Q: What are the two proteins, and how does the starting design sit?

A: The target is an Actinomycetes protein of the polyketide cyclase/dehydrase and lipid transport family, possibly a single domain of it.

Target: MSHFEITRMTEIDAPLDRVHALVNTLREWERWSPWQDADPDMRQDYSGPASGEGATMHWAGNAKAGEGIMRIVSSAPHLIQVGLTFLKPFKAENTVAFTLEPLGAGEGAGANGDGTRVMWTMTGEQTWFERLMFRVMSMERRLAADFDKGLARLKAEAEAG

Starting minibinder: DEKEERERIMLVFMVMLLFLLERKKNGDVGEEFKEELKQFRDMVEYYYEEYFGEEVVELFLSL

A model of the two together, with the target as the first chain:
């Protein structure tokens, strides 16, 4: 098994609590997640709490969207951890973490000290087959681009209000 | 592009197949082999339906 990690970040001109709410509430992901584009008819079934630890979403879509389960496994003011279980095309498990850090005056987007730095990290363990696939298909680059798109949408959503 | 994508996926399948055949030839057919074989089959079935169709079938028949 081989460990992989992908981390992208952005700085958002919005309070930490606002950004946290958009990540901590799985239904809000429909507003900013890059993966909504894969299948506009994708089935998304929500269960458990509306937000925070235990909140769960099961998606099932076309061949590009696949099928899987997303569950918030822990939620704290500066760290939200999400478990991803892929079921199709083949079973895989990854861990997602959103790290939120308040920005002080002059640290970028937060001129009044109202800014938030967001890091989106995905980690997992790969068989050598999965590592080969990742390398040949440039999956790390593709996922990084998806994360950047999602973070830009999250920024726009949070800054709108 | 789509042609390049299919060629890369086929390369992955060829490497995976050769690896599995070598393990089977050497009698290495325990639980790890079974999981890898299942993963290989799942990947082939997924990409056959998405990208390859008759092209993949013709390739298998030529081997």
């Amino acid at each position: 098994m081989s460990h992989f990690e992908i981390t992208r970040m952005t700085e958002i001109d919005a309070p930490l609590d606002r950004v946290h709410a958009l990540v901590n509430t799985l239904r809000e992901w429909e507003r900013w997640s890059p993966w909504q584009d894969a299948d506009p008819d994708m089935r998304q079934d929500y269960s458990g709490p509306a937000s925070g630890e235990g909140a769960t979403m099961h998606w099932a879509g076309n061949a590009k969207a696949g099928e899987g389960i997303m569950r918030i496994v822990s939620s704290a003011p500066h760290l939200i951890q999400v478990g991803l279980t892929f079921l199709k095309p083949f079973k895989a498990e990854n861990t997602v973490a959103f790290t939120l850090e308040p920005l002080g005056a002059g640290e970028g987007a937060g001129a009044n000290g109202d800014g938030t730095r967001v890091m989106w990290t995905m980690t997992g363990e790969q068989t050598w087959f999965e590592r080969l696939m990742f390398r040949v298909m440039s999956m790390e680059r593709r996922l990084a681009a998806d994360f950047d798109k999602g973070l830009a949408r999250l920024k726009a959503e949070a800054e709108a209000g | 592009d789509e042609k390049e994508e299919r060629e890369r996926i086929m390369l992955v399948f060829m490497v995976m197949l050769l690896f599995l055949l070598e393990r089977k030839k050497n009698g290495d057919v325990g639980e790890e082999f079974k999981e890898e074989l299942k993963q290989f089959r799942d990947m082939v079935e997924y990409y056959y339906e998405e990208y390859f169709g008759e092209e993949v079938v013709e390739l298998f028949l030529s081997l």

All structures and outcomes here are computed predictions, not measurements. The binder's first helix lies along a hydrophobic helical stretch of the target, from Trp128 to Met137. Its second helix touches that stretch too and reaches the target's loops at Ala63, Pro89 and Phe90. This design is the first parent, the running best against which each mutant is compared.

Q: Phe40, on the binder's second helix, has no steady contact with the target. What does histidine in place of Phe40 do?

A: It is predicted to weaken binding, so the parent stays. The mutant has no reliable placement on the target. Lost contacts cannot explain this, but the hydrophobic ring may support the binder's own packing.

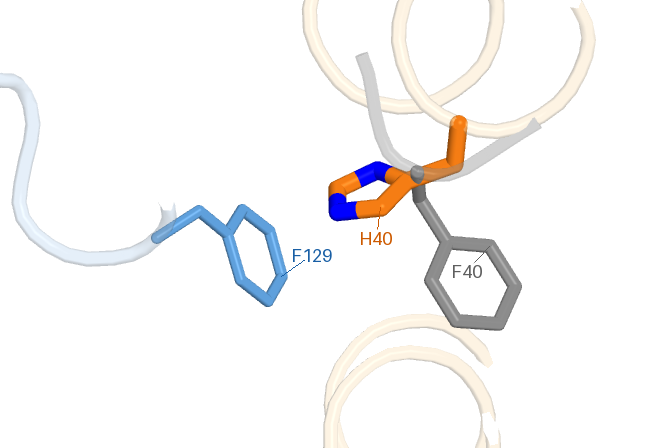
Histidine in place of Phe40 near target Phe129, with the old side chain gray, the new one orange and the target blue. These views use one predicted model apiece and draw its polar contacts as dashes; the text follows the consensus of the predictions, so the two can differ.

Q: Binder Tyr46 hydrogen-bonds to the backbone of target Ala63 and rests against Ala63 and Pro89. What about arginine in place of Tyr46?

A: The mutation is predicted to destabilize the complex and is dropped. The binder's position becomes uncertain. A flexible, charged chain probably fits these loops less well than a flat ring.

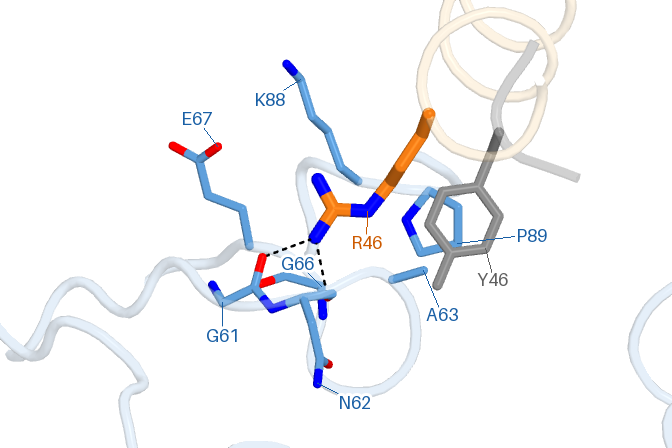
Arginine in place of Tyr46, with target Asn62, Ala63, Lys88 and Pro89.

Q: Binder Leu20 touches target Phe129, and binder Tyr47 touches target Met133. How do glutamate in place of Leu20 and tryptophan in place of Tyr47 fare together?

A: Binding is predicted to weaken, and neither is kept. No dependable arrangement emerges. Charge beside an aromatic patch could be costly, as could the larger ring, but the effects cannot be separated.

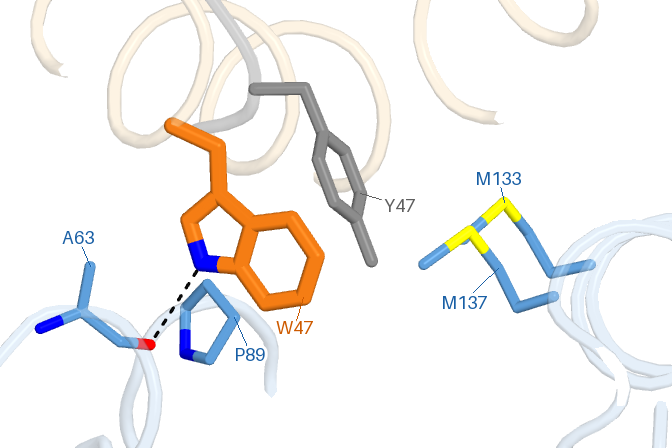
Tryptophan in place of Tyr47, with target Ala63, Pro89, Met133 and Met137.

Q: On the binder's first helix, Ile9 meets target Met137 and Met16 meets target Phe129. What happens with tyrosine in place of Ile9 and asparagine in place of Met16?

A: The pair is predicted to destabilize the complex, so the parent stands. The docking is too uncertain to give contacts. Asparagine is a poor helix former and may sit badly against Phe129, though this mutant alone cannot single it out.

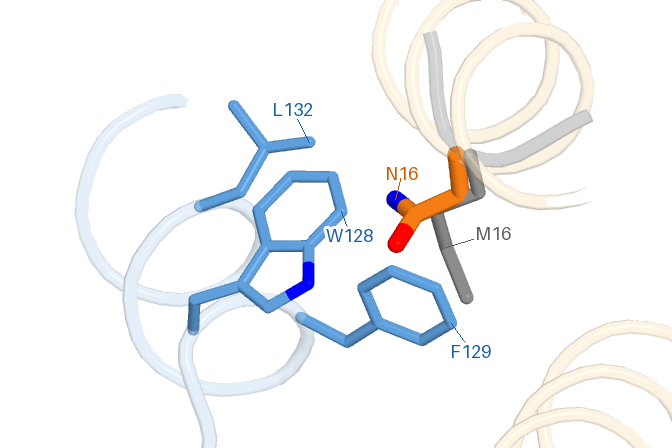
Asparagine in place of Met16, laid onto the parent's pose beside target Trp128, Phe129 and Leu132.

Q: And phenylalanine in place of Ile9, the binder residue against target Met137?

A: Predicted binding is about the same, and isoleucine stays. The ring also lies against Met137, so its extra bulk apparently adds little.

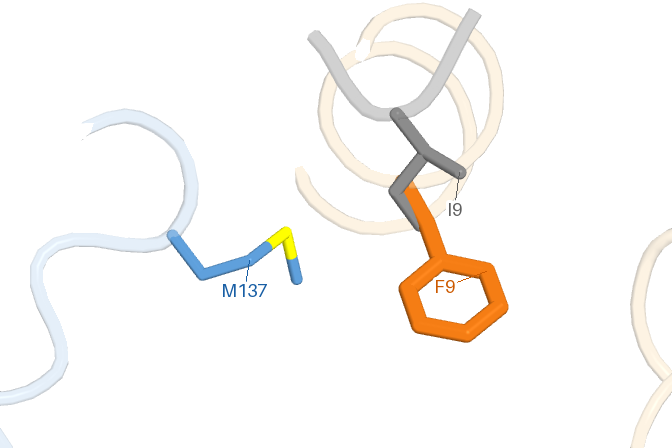
Phenylalanine in place of Ile9, beside target Met137.

Q: Binder Val15 contacts target Leu132, and binder Met16 contacts target Phe129. What comes of isoleucine in place of Val15 with serine in place of Met16?

A: This mutant is predicted to strengthen binding and becomes the parent. Ile15 touches target Trp128 as well as Leu132, while Ser16 still meets Phe129. Binder Glu36 gains contacts with target Thr127 and Trp128, though binder Leu20 leaves Phe129. More hydrophobic reach at 15 and less bulk at 16 may let the helices settle better, but neither mutation can be credited alone.

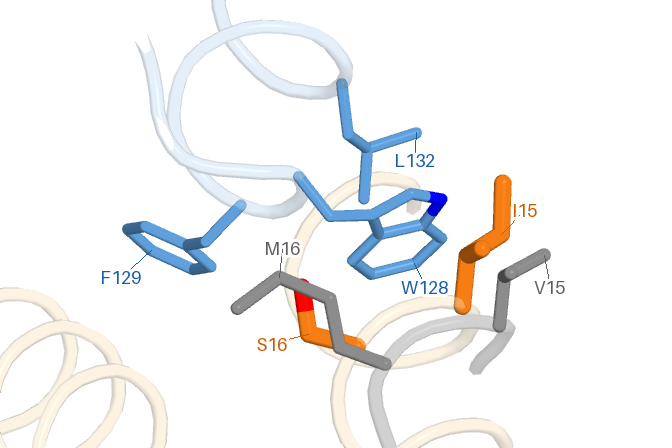
Isoleucine in place of Val15 and serine in place of Met16, with target Trp128, Phe129 and Leu132.

Q: Binder Arg8 lies against target Val136 and Met137, near the like charge of Arg142, and hydrogen-bonds to Ser138 and the Val136 backbone. What does lysine in place of Arg8 do?

A: Predicted stability hardly moves, so the parent is retained. Lysine keeps the packing and the nearby like charge but loses both hydrogen bonds, suggesting that they contribute little overall.

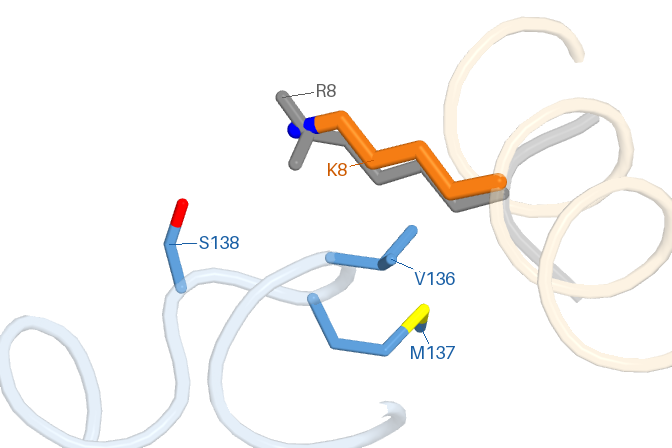
Lysine in place of Arg8, with target Val136, Met137 and Ser138.

Q: Binder Glu36 touches target Thr127 and Trp128 and hydrogen-bonds to the Trp128 backbone. What about alanine in place of Glu36?

A: It is predicted to stabilize the complex greatly, and this mutant is the new parent. Ala36 touches only Trp128. Binder Leu20 and Arg23 now reach that ring too, although Ile15 loses it, and binder Glu32 gains a hydrogen bond to the backbone of target Met1. Removing a long, charged side chain probably lets the tryptophan nestle between the binder's helices, and alanine suits a helix well.

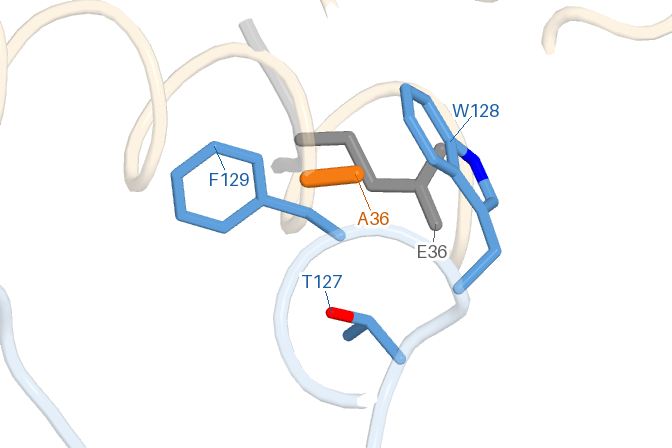
Alanine in place of Glu36, with target Thr127, Trp128 and Phe129.

Q: In this parent, Arg8 touches target Met137 and still hydrogen-bonds to Val136 and Ser138. How does lysine in place of Arg8 fare here?

A: Again predicted binding is essentially unchanged, and arginine remains. Lysine rests on Met137, near the positive charge of target Arg142, without the hydrogen bonds. Either long side chain seems adequate.

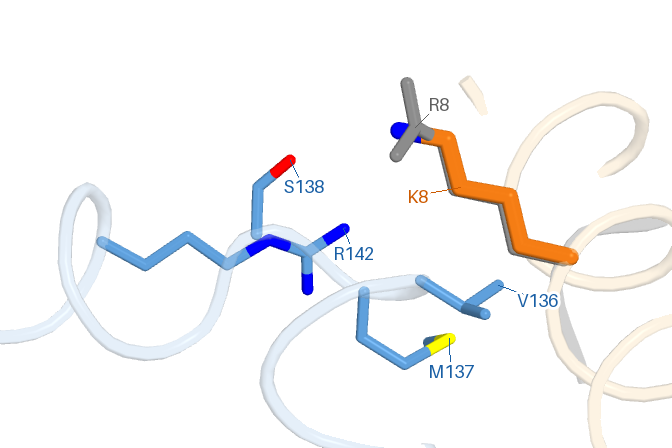
Lysine in place of Arg8, with target Val136, Met137, Ser138 and Arg142.

Q: Binder Glu32 hydrogen-bonds to the backbones of target Met1 and Trp128. Binder Gln39 touches target Phe90 and Phe129 and hydrogen-bonds to Thr127, Glu130 and the Lys91 backbone. What follows from methionine in place of Glu32 and alanine in place of Gln39?

A: Binding is predicted to weaken sharply, and both are discarded. The binder no longer docks convincingly. Neither replacement can make those side-chain hydrogen bonds, which likely anchor the second helix, though which loss matters more is unknown.

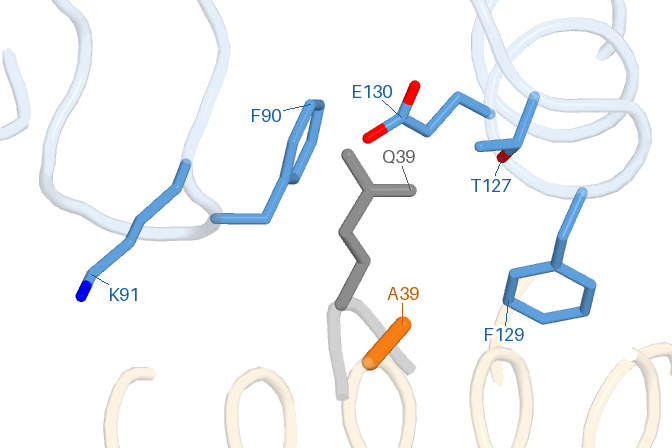
Alanine in place of Gln39, with target Phe90, Lys91, Thr127, Phe129 and Glu130.

Q: Binder Leu11 touches target Val136, and binder Ser16 touches target Phe129. What about methionine in place of Leu11 and leucine in place of Ser16?

A: Together they are predicted to destabilize the complex severely, so the parent holds. Leu16 reaches target Phe129, Leu132, Met133 and Val136, but Met11 has no consistent partner, and binder Glu5 and Arg8 lose target Met137. Bulk at 16 may lever the start of the helix away, although Met11 could share the blame.

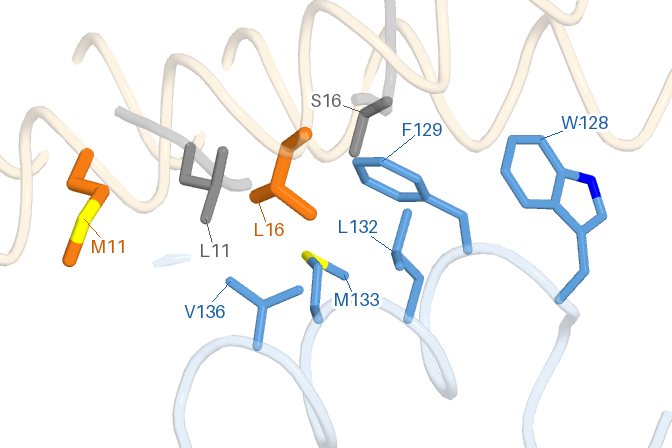
Methionine in place of Leu11 and leucine in place of Ser16, with target Trp128, Phe129, Leu132, Met133 and Val136.

Q: What does proline in place of Arg8 do, given that this binder arginine touches target Met137 and hydrogen-bonds to Val136 and Ser138?

A: It is predicted to weaken binding greatly and is not kept. Proline still touches Met137 but makes neither hydrogen bond, and distant contacts disappear, including binder Arg23 with target Trp128. Since lysine gives up the same bonds harmlessly, the likelier cause is proline distorting the helix.

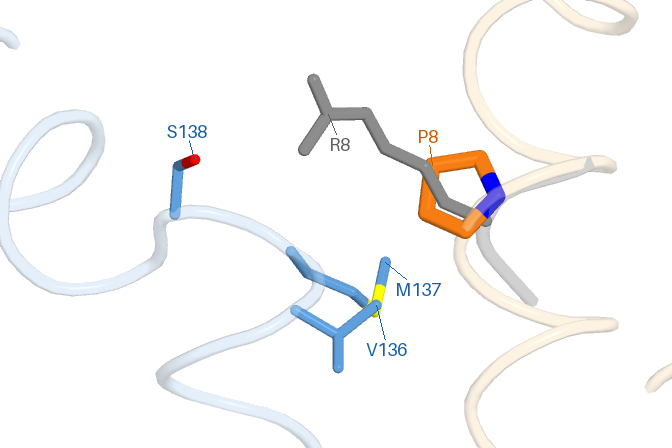
Proline in place of Arg8, with target Val136, Met137 and Ser138.

Q: Binder Phe19 lies against target Trp128. Binder Glu35 touches target Thr127, near the like charge of Glu130. How do isoleucine in place of Phe19 and lysine in place of Glu35 fare?

A: They are predicted to stabilize the complex, and both pass into the new parent. Ile19 keeps Trp128 and Lys35 keeps Thr127, while the like-charge pairing with Glu130 is gone. Relief of that repulsion is a plausible reason, but the smaller isoleucine may also fit better.

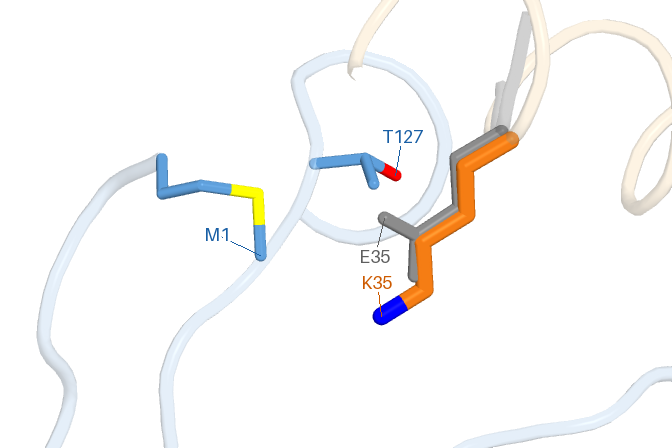
Lysine in place of Glu35, with target Met1 and Thr127.

Q: Binder Leu11 contacts target Val136. Binder Tyr46 now hydrogen-bonds to the backbone of target Asn62 and touches Ala63, Lys88 and Pro89. What about arginine in place of Leu11 with methionine in place of Tyr46?

A: The complex is predicted to be strongly destabilized, and the parent stays. Arg11 still touches Val136, while Met46 keeps Ala63 and Pro89 but loses Lys88 and the hydrogen bond. Losing the ring, putting charge beside a valine, or both could be responsible.

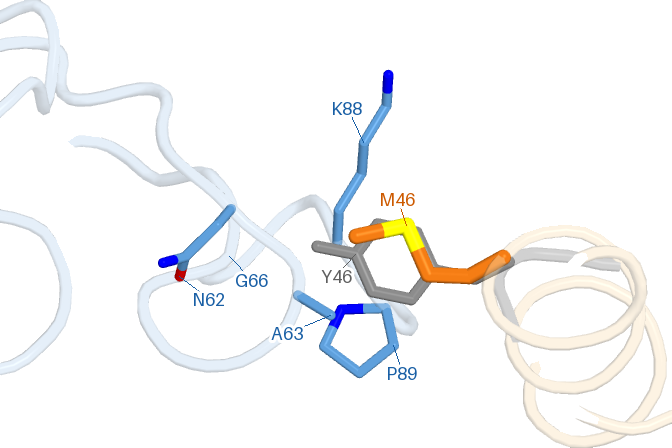
Methionine in place of Tyr46, with target Asn62, Ala63, Lys88 and Pro89.

Q: And phenylalanine in place of Tyr46, the binder residue among those same target loops?

A: Predicted binding stays about level, so tyrosine is retained. Phenylalanine loses the bond to target Asn62 but keeps Ala63, Lys88 and Pro89. Alongside the arginine and methionine mutants, this suggests that the ring matters more than the hydroxyl.

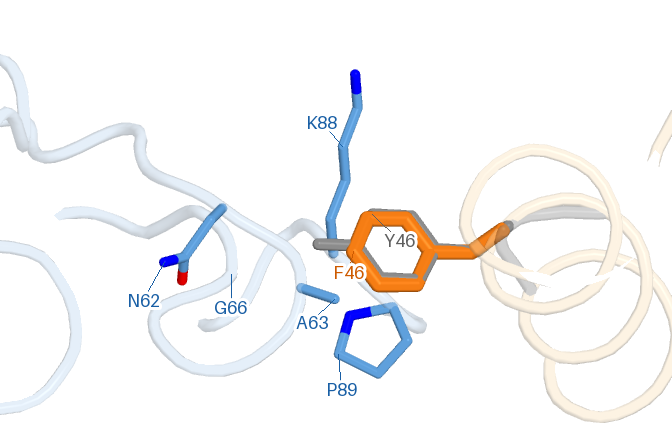
Phenylalanine in place of Tyr46, with target Asn62, Ala63, Lys88 and Pro89.

Q: Binder Ile9 touches target Met137, and binder Glu32 hydrogen-bonds to the backbones of target Met1 and Trp128. What happens with arginine in place of Ile9 and arginine in place of Glu32?

A: This pair is predicted to weaken binding heavily and is set aside. No trustworthy binding arrangement remains. Arginine cannot accept hydrogen bonds as glutamate does, and at position 9 it brings charge to a hydrophobic contact. Both mutants lacking Glu32 fare badly, but each carries a second mutation.

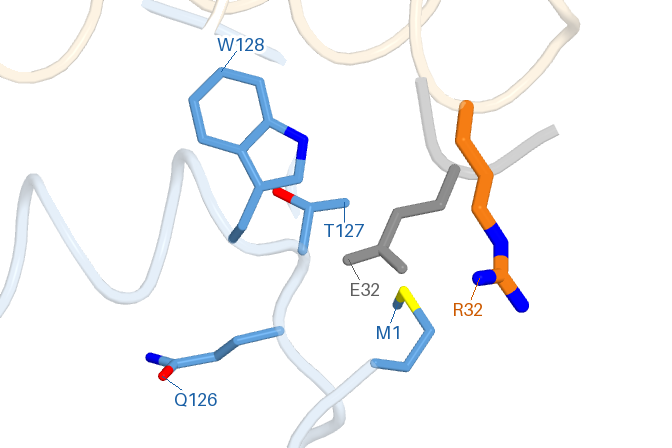
Arginine in place of Glu32, laid onto the parent's pose beside target Met1, Gln126, Thr127 and Trp128.

Q: What about tyrosine in place of Ile9 by itself, at the binder's contact with target Met137?

A: It makes little difference to predicted stability, and the parent is unchanged. Tyrosine adds target Met133, while binder Val12 loses target Met137 and binder Met43 loses target Phe90. This points to Asn16 as the trouble in the earlier pairing, although the parent has since changed.

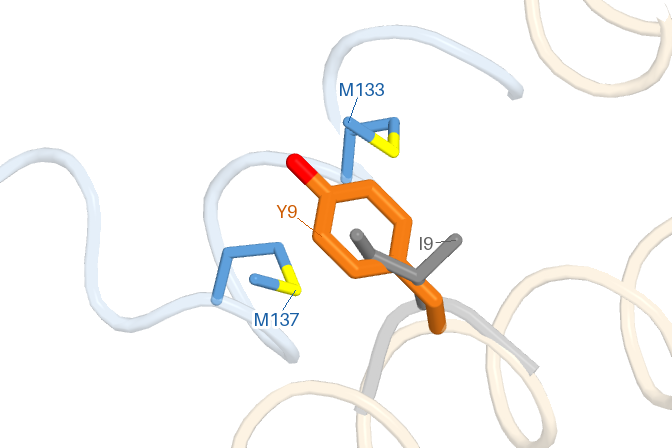
Tyrosine in place of Ile9, with target Met133 and Met137.

Q: Binder Asp42 rests against target Phe90. What does glutamate in place of Asp42 do?

A: Predicted binding is much the same, so aspartate stays. Glutamate keeps Phe90 and reaches the backbone of target Lys91 with a hydrogen bond. Binder Lys38 now sits near that lysine's like charge, which may offset the gain.

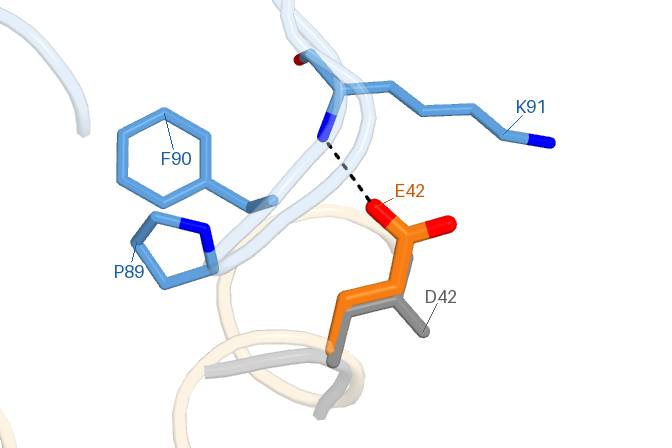
Glutamate in place of Asp42, with target Pro89, Phe90 and Lys91.

Q: Which design comes out best overall?

A: The one carrying Ile15, Ser16, Ile19, Lys35 and Ala36. It is predicted to bind far more strongly than the starting design, with a confidently modelled interface.

Final minibinder: DEKEERERIMLVFMISLLILLERKKNGDVGEEFKKALKQFRDMVEYYYEEYFGEEVVELFLSL

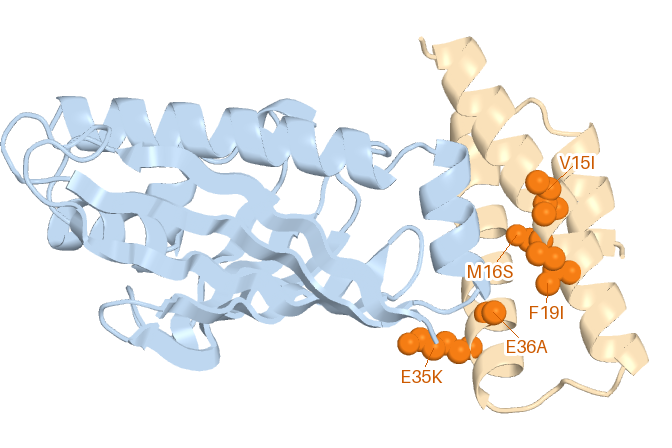
The whole final complex, with the target pale blue, the binder pale orange and the side chains that differ from the start as orange spheres.

Q: What does this target want from a binder?

A: The predictions favor a close, largely hydrophobic fit around target Trp128 and Phe129. Binder Ile19, Leu20, Arg23 and Ala36 surround the tryptophan, and alanine rather than glutamate at 36 gives the clearest single gain. Binder Ser16, Phe40 and Met43 meet the phenylalanine. A small residue seems preferable at 16, though the evidence comes from paired mutations.

Along the rest of that target helix, they favor mostly nonpolar side chains at binder positions 9, 11, 12 and 15, with room for a ring at 9. On the second binder helix, they favor an aromatic ring at 46 against target Ala63 and Pro89 and, less certainly, the hydrogen bonds of Glu32 and Gln39 and lysine rather than glutamate at 35.

The changes to avoid are proline at binder position 8, histidine at 40, arginine at 46 and, probably, new charges on the hydrophobic face. Extra contacts alone do not ensure stronger predicted binding, especially when they come at the cost of contacts elsewhere.